The target is a glutaredoxin domain-containing protein from Blepharisma stoltei, possibly just one domain of the full protein. The site combines a strand, helical surface and neighbouring loops, with aromatic and aliphatic side chains among charged ones.

Target sequence: MGCYCSGEDRHSDFHGCVNPFVQVVNDQIKEYDVIIYSKSKDEKSFEAKNLLRKYSIAFEYFELDKLNDDNQVHCVLVELTEKRHPPYIFINGKFWGGIVELQKGLESGEIKALLA

The binder is a 125-residue nanobody, numbered sequentially along its chain rather than by an antibody scheme.

Starting sequence: EVQLVESGGGLVQPGGSLRLSCAASGFTFSNAHMAWFRQAPGKEREGVSGIVIKFGMTYYADSVKGRFTISSDNAKNTVYLQMNSLRPEDTAVYYCARADGRGGGDLIEEYFEYWGKGTLVTVSS

All structures and binding effects described here are computed, not measured. Each trial changes the binder and is compared with the reference, the best design so far, which is initially the starting sequence.

## Trial 1: V52D and G105D

Together, V52D in CDR2 and G105D in CDR3 are predicted to impair binding. In the reference, V52 packs against target F62, and G105 forms a backbone hydrogen bond with target Y61. The variant has no reliable pose. Charge beside an aromatic ring or a side chain in place of glycine could each be costly.

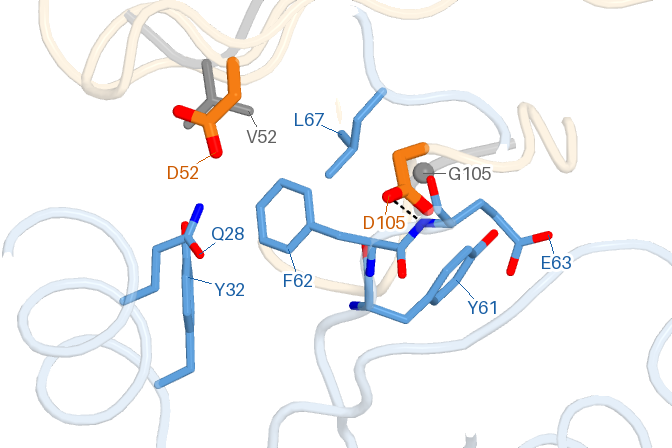
V52D and G105D near target Y61, F62 and E63, with old side chains in gray, new ones in orange and target residues in blue. Each close-up shows one of several predicted models, with close polar atoms joined by dashes; some don't hold up in repeat predictions, and the text doesn't count them.

## Trial 2: F55I

F55I in CDR2 is predicted to impair binding. The phenylalanine lies against target D27, Q28, E31 and Y32. The variant cannot be placed with confidence, but a shorter, branched side chain plausibly covers this broad patch less well.

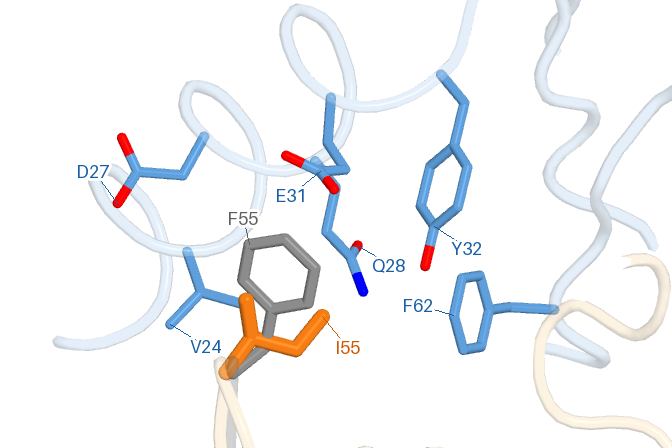
F55I, laid onto the reference pose, with target D27, Q28, E31 and Y32.

## Trial 3: D106V

Predicted binding weakens with D106V in CDR3. The aspartate packs against and hydrogen-bonds to target Y61, and forms a salt bridge with target K66, despite the like charge of target E63 nearby. Valine can supply neither polar interaction, which may explain the loss, though its pose is uncertain.

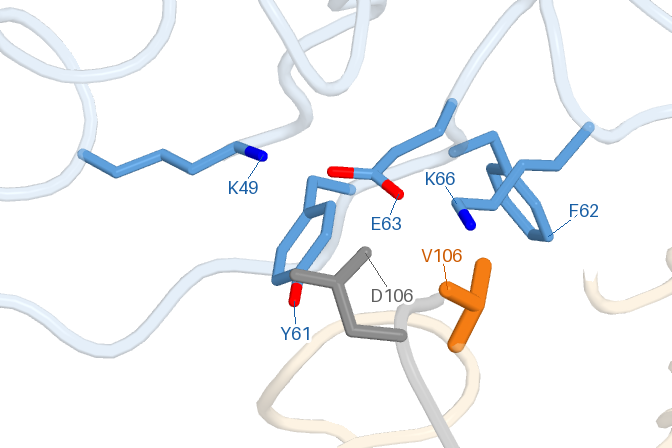
D106V with target Y61, E63 and K66.

## Trial 4: G103Y

G103Y in CDR3 leaves predicted binding about the same. The glycine hydrogen-bonds to target E60 through its backbone, something other residues could also do. No dependable pose shows where the ring goes, and the change is not kept.

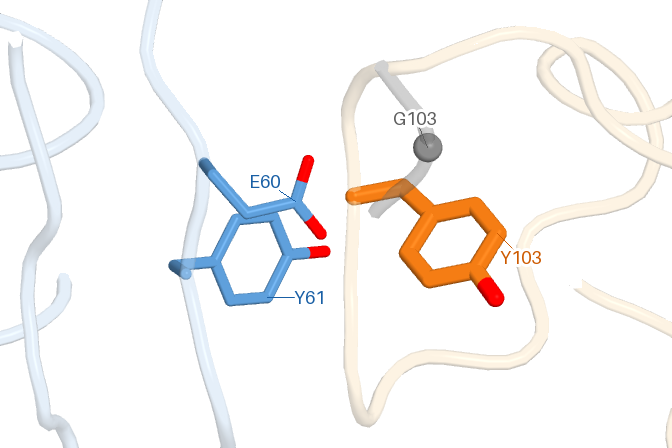
G103Y beside target E60 and Y61.

## Trial 5: Y59F and G103S

Pairing Y59F in CDR2 with G103S makes little difference to predicted binding. Binder Y59 rests on target K66 and L67, and phenylalanine retains the ring for such packing, while serine could preserve the backbone bond to target E60. The pose is too uncertain to confirm either, and neither change is kept.

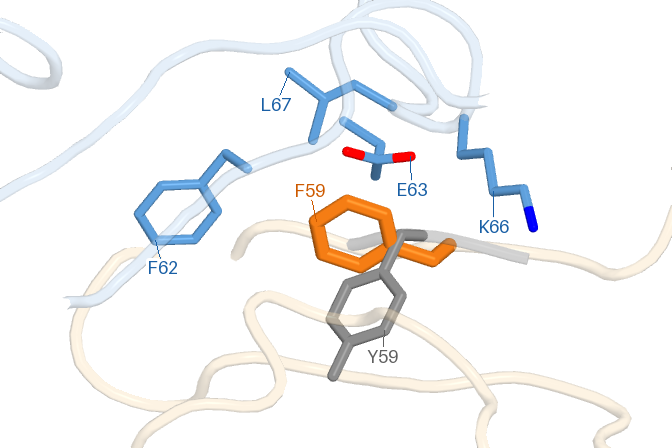
Y59F with target K66 and L67.

## Trial 6: G103T and Y111H

With G103T and Y111H, both in CDR3, predicted binding is essentially unchanged. Binder Y111 only grazes target R53 and Y61, so it may have little to lose, and position 103 again appears tolerant. The new contacts are unresolved, and the reference stays.

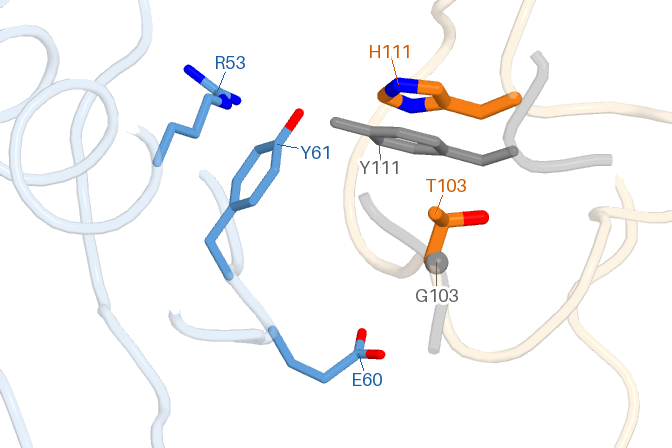
G103T and Y111H with target R53, E60 and Y61.

## Trial 7: G105P

G105P is predicted to impair binding. Glycine here pairs its backbone with that of target Y61. Proline restricts the backbone and lacks an amide hydrogen, so it may disturb a loop shape that glycine permits, although no trustworthy pose shows this.

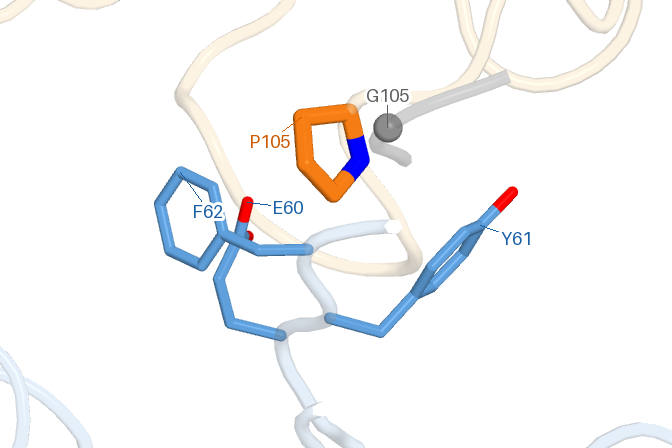
G105P near target E60, Y61 and F62.

## Trial 8: M57S and R102M

The combination of M57S in CDR2 and R102M in CDR3 is predicted to impair binding. M57 reaches across target V24, Q28, F62 and L67, while R102 forms a salt bridge with target D33. Serine offers much less nonpolar surface and methionine has no charge, but the variant's placement is unclear and the two effects cannot be separated.

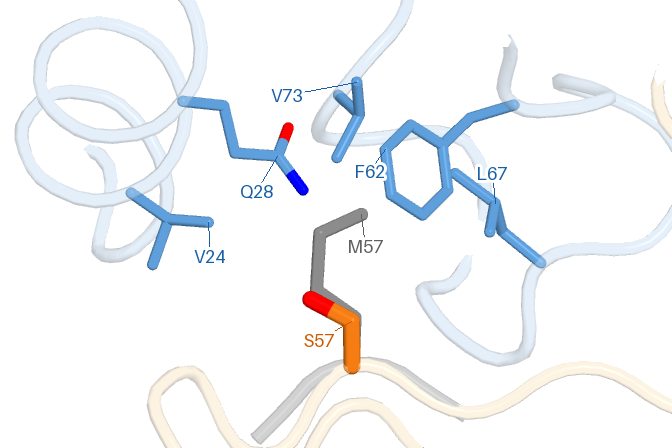
M57S, laid onto the reference pose, with target V24, Q28, F62 and L67.

## Trial 9: F55H and R102Y

Binding is predicted to suffer when F55H accompanies R102Y. Histidine puts a smaller, more polar ring where phenylalanine meets target D27, Q28, E31 and Y32, and tyrosine cannot form the salt bridge to target D33. Either could matter, and the model yields no firm pose.

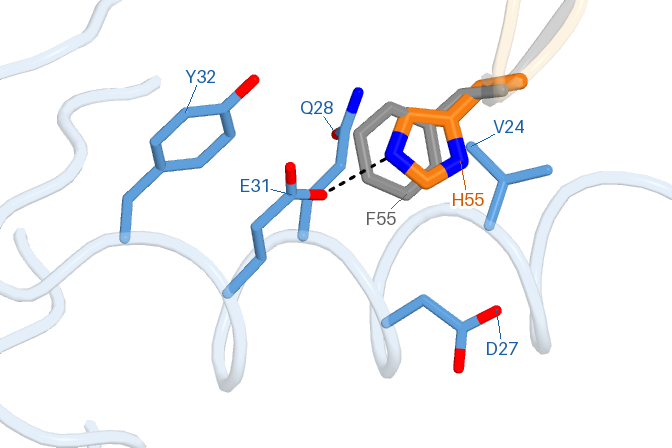
F55H with target D27, Q28, E31 and Y32.

## Trial 10: F55W

F55W is predicted to improve binding greatly, and the variant becomes the reference. Tryptophan retains the packing on target D27, Q28, E31 and Y32, extends to target F62 and adds a hydrogen bond to Y32. A larger ring bearing a hydrogen-bond donor seems well suited to this partly polar patch. The gain comes even though M57 loses contact with target V24 and Q28, and binder Y59 with target L67.

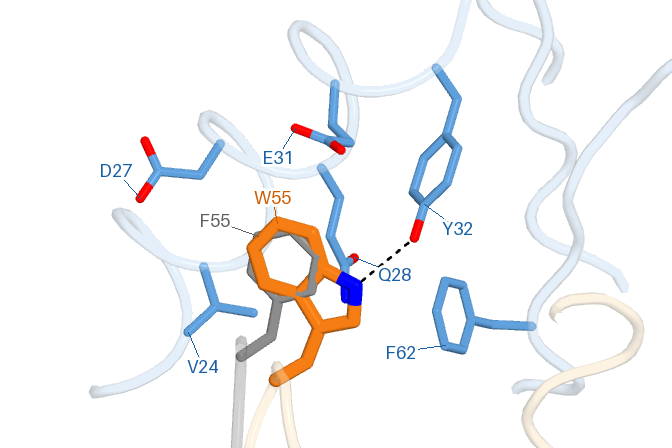
F55W with target D27, Q28, E31, Y32 and F62.

## Trial 11: R102I

R102I is predicted to improve binding and is carried forward alongside W55. In the current reference, the arginine no longer shows its salt bridge and merely brushes target A58, F59 and E60. Isoleucine packs on target Y32, E60 and F62, with a backbone hydrogen bond to E60. A compact hydrophobic group probably fits these aromatic neighbours better. M57 also regains target Q28, while Y111 loses a hydrogen bond to target R53.

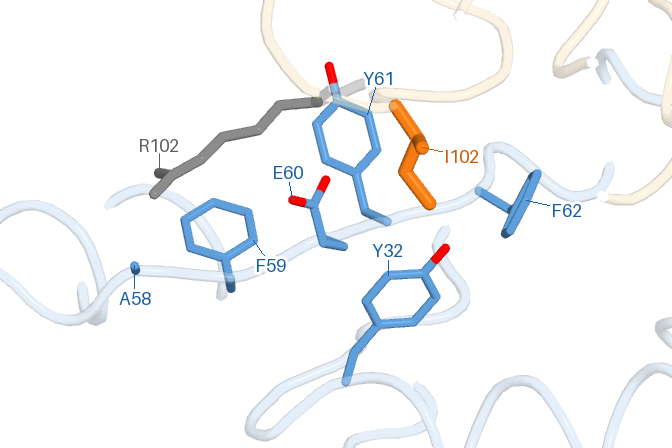
R102I with target Y32, E60 and F62.

## Trial 12: D106S

D106S is predicted to impair binding severely. Serine keeps the hydrogen bond and packing with target Y61 and removes the like charge near target E63, so the local contacts do not explain the result. Elsewhere, V52 and W55 lose target F62, and M57 loses a contact with target F21. The aspartate may help hold the wider interface in position.

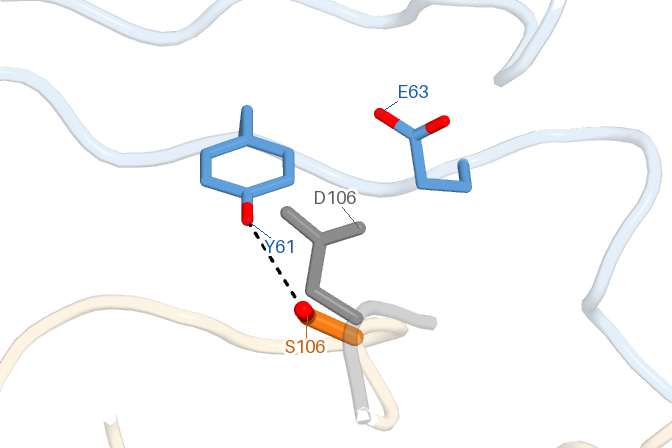
D106S beside target Y61 and E63.

## Trial 13: G101T

A large loss of predicted binding follows G101T in CDR3. The glycine scarcely meets target E60, and threonine makes no stable target contact. Y111 recovers its bond to target R53, but W55 loses target F62 and M57 loses target F21 and Q28. The effect looks indirect, perhaps through a change in loop shape.

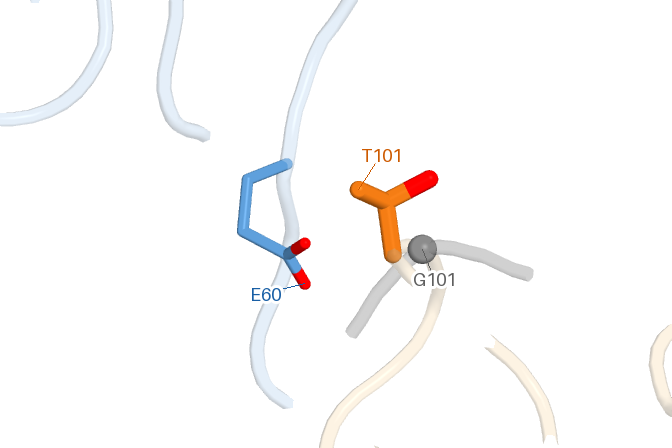
G101T near target E60.

## Trial 14: G105E

G105E is predicted to impair binding sharply. Where glycine now only skims target E63 and K66, glutamate packs on both and on target F62. K54 and I102 also gain packing, on target E31 and Y61 respectively. However, G104 trades its backbone-to-backbone bonds with target Y61 and E63 for a different bond to Y61, and D106 loses its hydrogen bond to Y61. Extra packing apparently cannot repay the disrupted strand pairing.

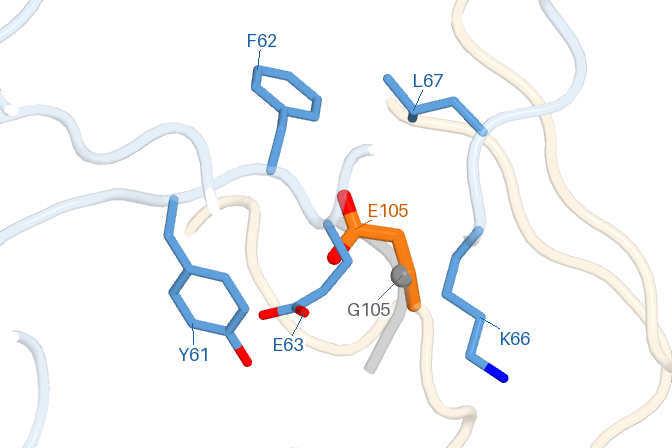
G105E with target Y61, F62, E63 and K66.

## Trial 15: M57I and Y59D

Made together, M57I and Y59D are predicted to impair binding substantially. The methionine spans target F21, Q28, F62 and L67, and the tyrosine lies on target K66. Isoleucine has less reach, and aspartate gives up the ring even though its charge complements lysine. With no credible pose, neither change can be singled out.

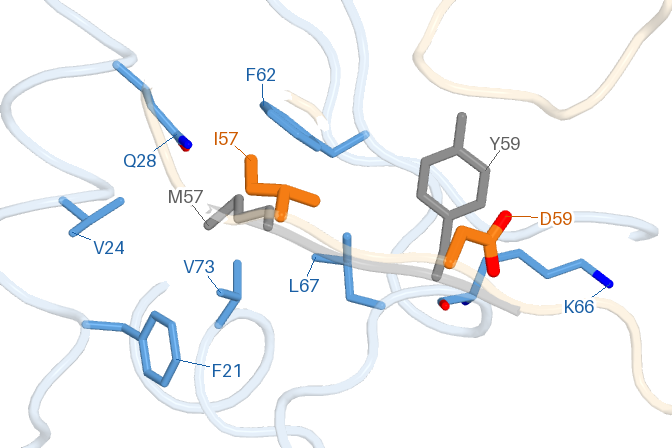
M57I and Y59D, laid onto the reference pose, with target F21, Q28, F62, K66 and L67.

## Trial 16: Y59F

On its own, Y59F is predicted to impair binding greatly. Phenylalanine keeps target K66 and adds target L67, yet W55 loses target F62, M57 loses target F21 and I102 loses target Y32. The tyrosine shows no hydrogen bond to the target that would explain this. The same change was tolerated with G103S in the starting design, so its cost seems to depend on context.

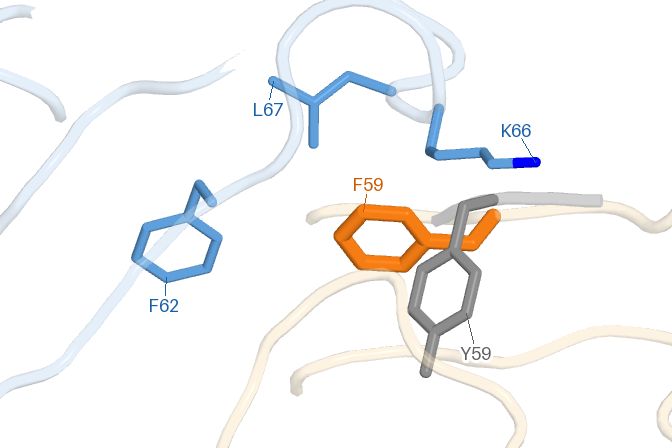
Y59F with target F62, K66 and L67.

## Trial 17: V52L

Predicted binding drops steeply with V52L. Both side chains pack on target F62, and M57 loses its contact with target Q28. Leucine may crowd a space that suits valine, but the contacts account poorly for so large an effect.

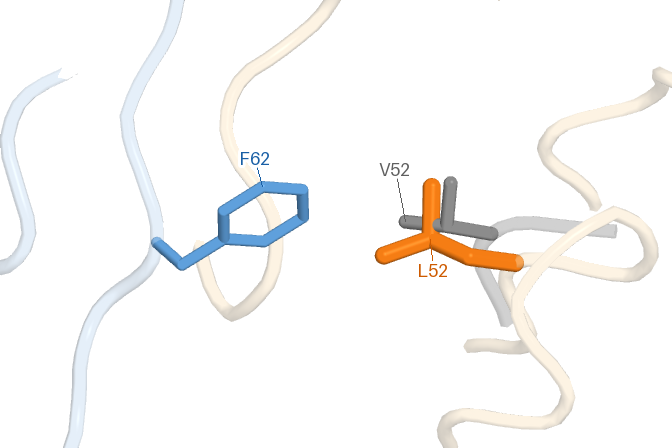
V52L against target F62.

## Trial 18: H33E and G103V

H33E in CDR1 and G103V are together predicted to improve binding, and both are kept. Binder position 33 has no persistent target contact before or after. Valine packs on target Y61, which glycine hardly reached. I102 exchanges its bond to target E60 for backbone pairing with Y61, and K54 gains packing on target E31, while W55 loses target F62 and M57 loses target Q28. A closer fit along the strand is plausible, but neither change is tested alone, and other replacements at 103 brought no gain.

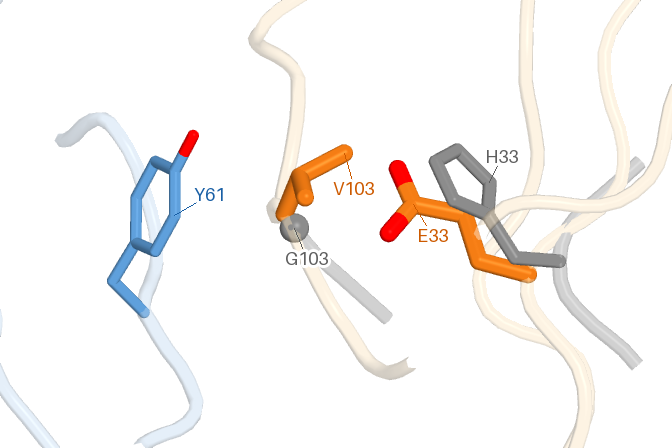
H33E and G103V, with target Y61.

## The final design

The best design overall carries H33E, F55W, R102I and G103V. It has a confidently modelled interface and is predicted to bind far better than the start.

Final sequence: EVQLVESGGGLVQPGGSLRLSCAASGFTFSNAEMAWFRQAPGKEREGVSGIVIKWGMTYYADSVKGRFTISSDNAKNTVYLQMNSLRPEDTAVYYCARADGIVGGDLIEEYFEYWGKGTLVTVSS

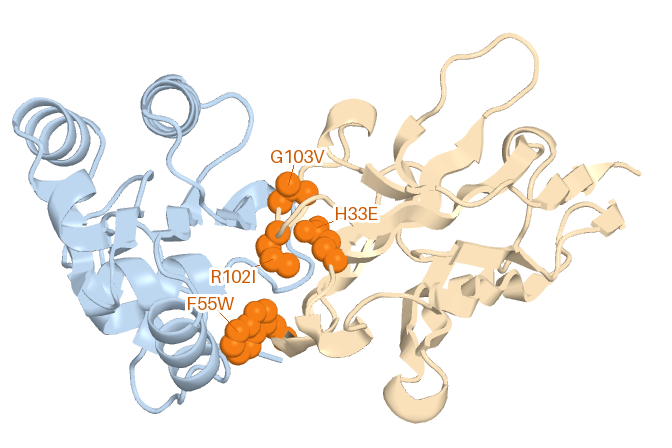
The final complex, with the target in pale blue, the binder in pale orange and side chains that differ from the start as orange spheres.

## What this target wants

The predictions favor a large aromatic residue at binder position 55, where tryptophan covers target V24, D27, Q28, E31 and Y32 and hydrogen-bonds to Y32. Beside it, K54 forms a salt bridge with target E31. Target F62 anchors a hydrophobic cluster with the binder's compact V52, flexible M57 and branched I102. Binder T58 and Y60 meet target N68 through backbone bonding and packing respectively.

Along the target strand, the predictions favor backbone pairing, with I102 and G104 bonding to target Y61 and G104 also to target E63. Binder D106 is preferred over valine or serine despite its acidic neighbour. Position 103 accepts varied side chains, though the support for valine there is shared with H33E.

The changes to avoid, by these predictions, are replacing the binder's glycines at 101 and 105, shrinking position 55, enlarging V52 and removing the Y59 hydroxyl once W55 and I102 are present. M57 is also worth keeping, although it was only changed in pairs. A new local contact is a poor guide when packing or backbone bonds are lost elsewhere.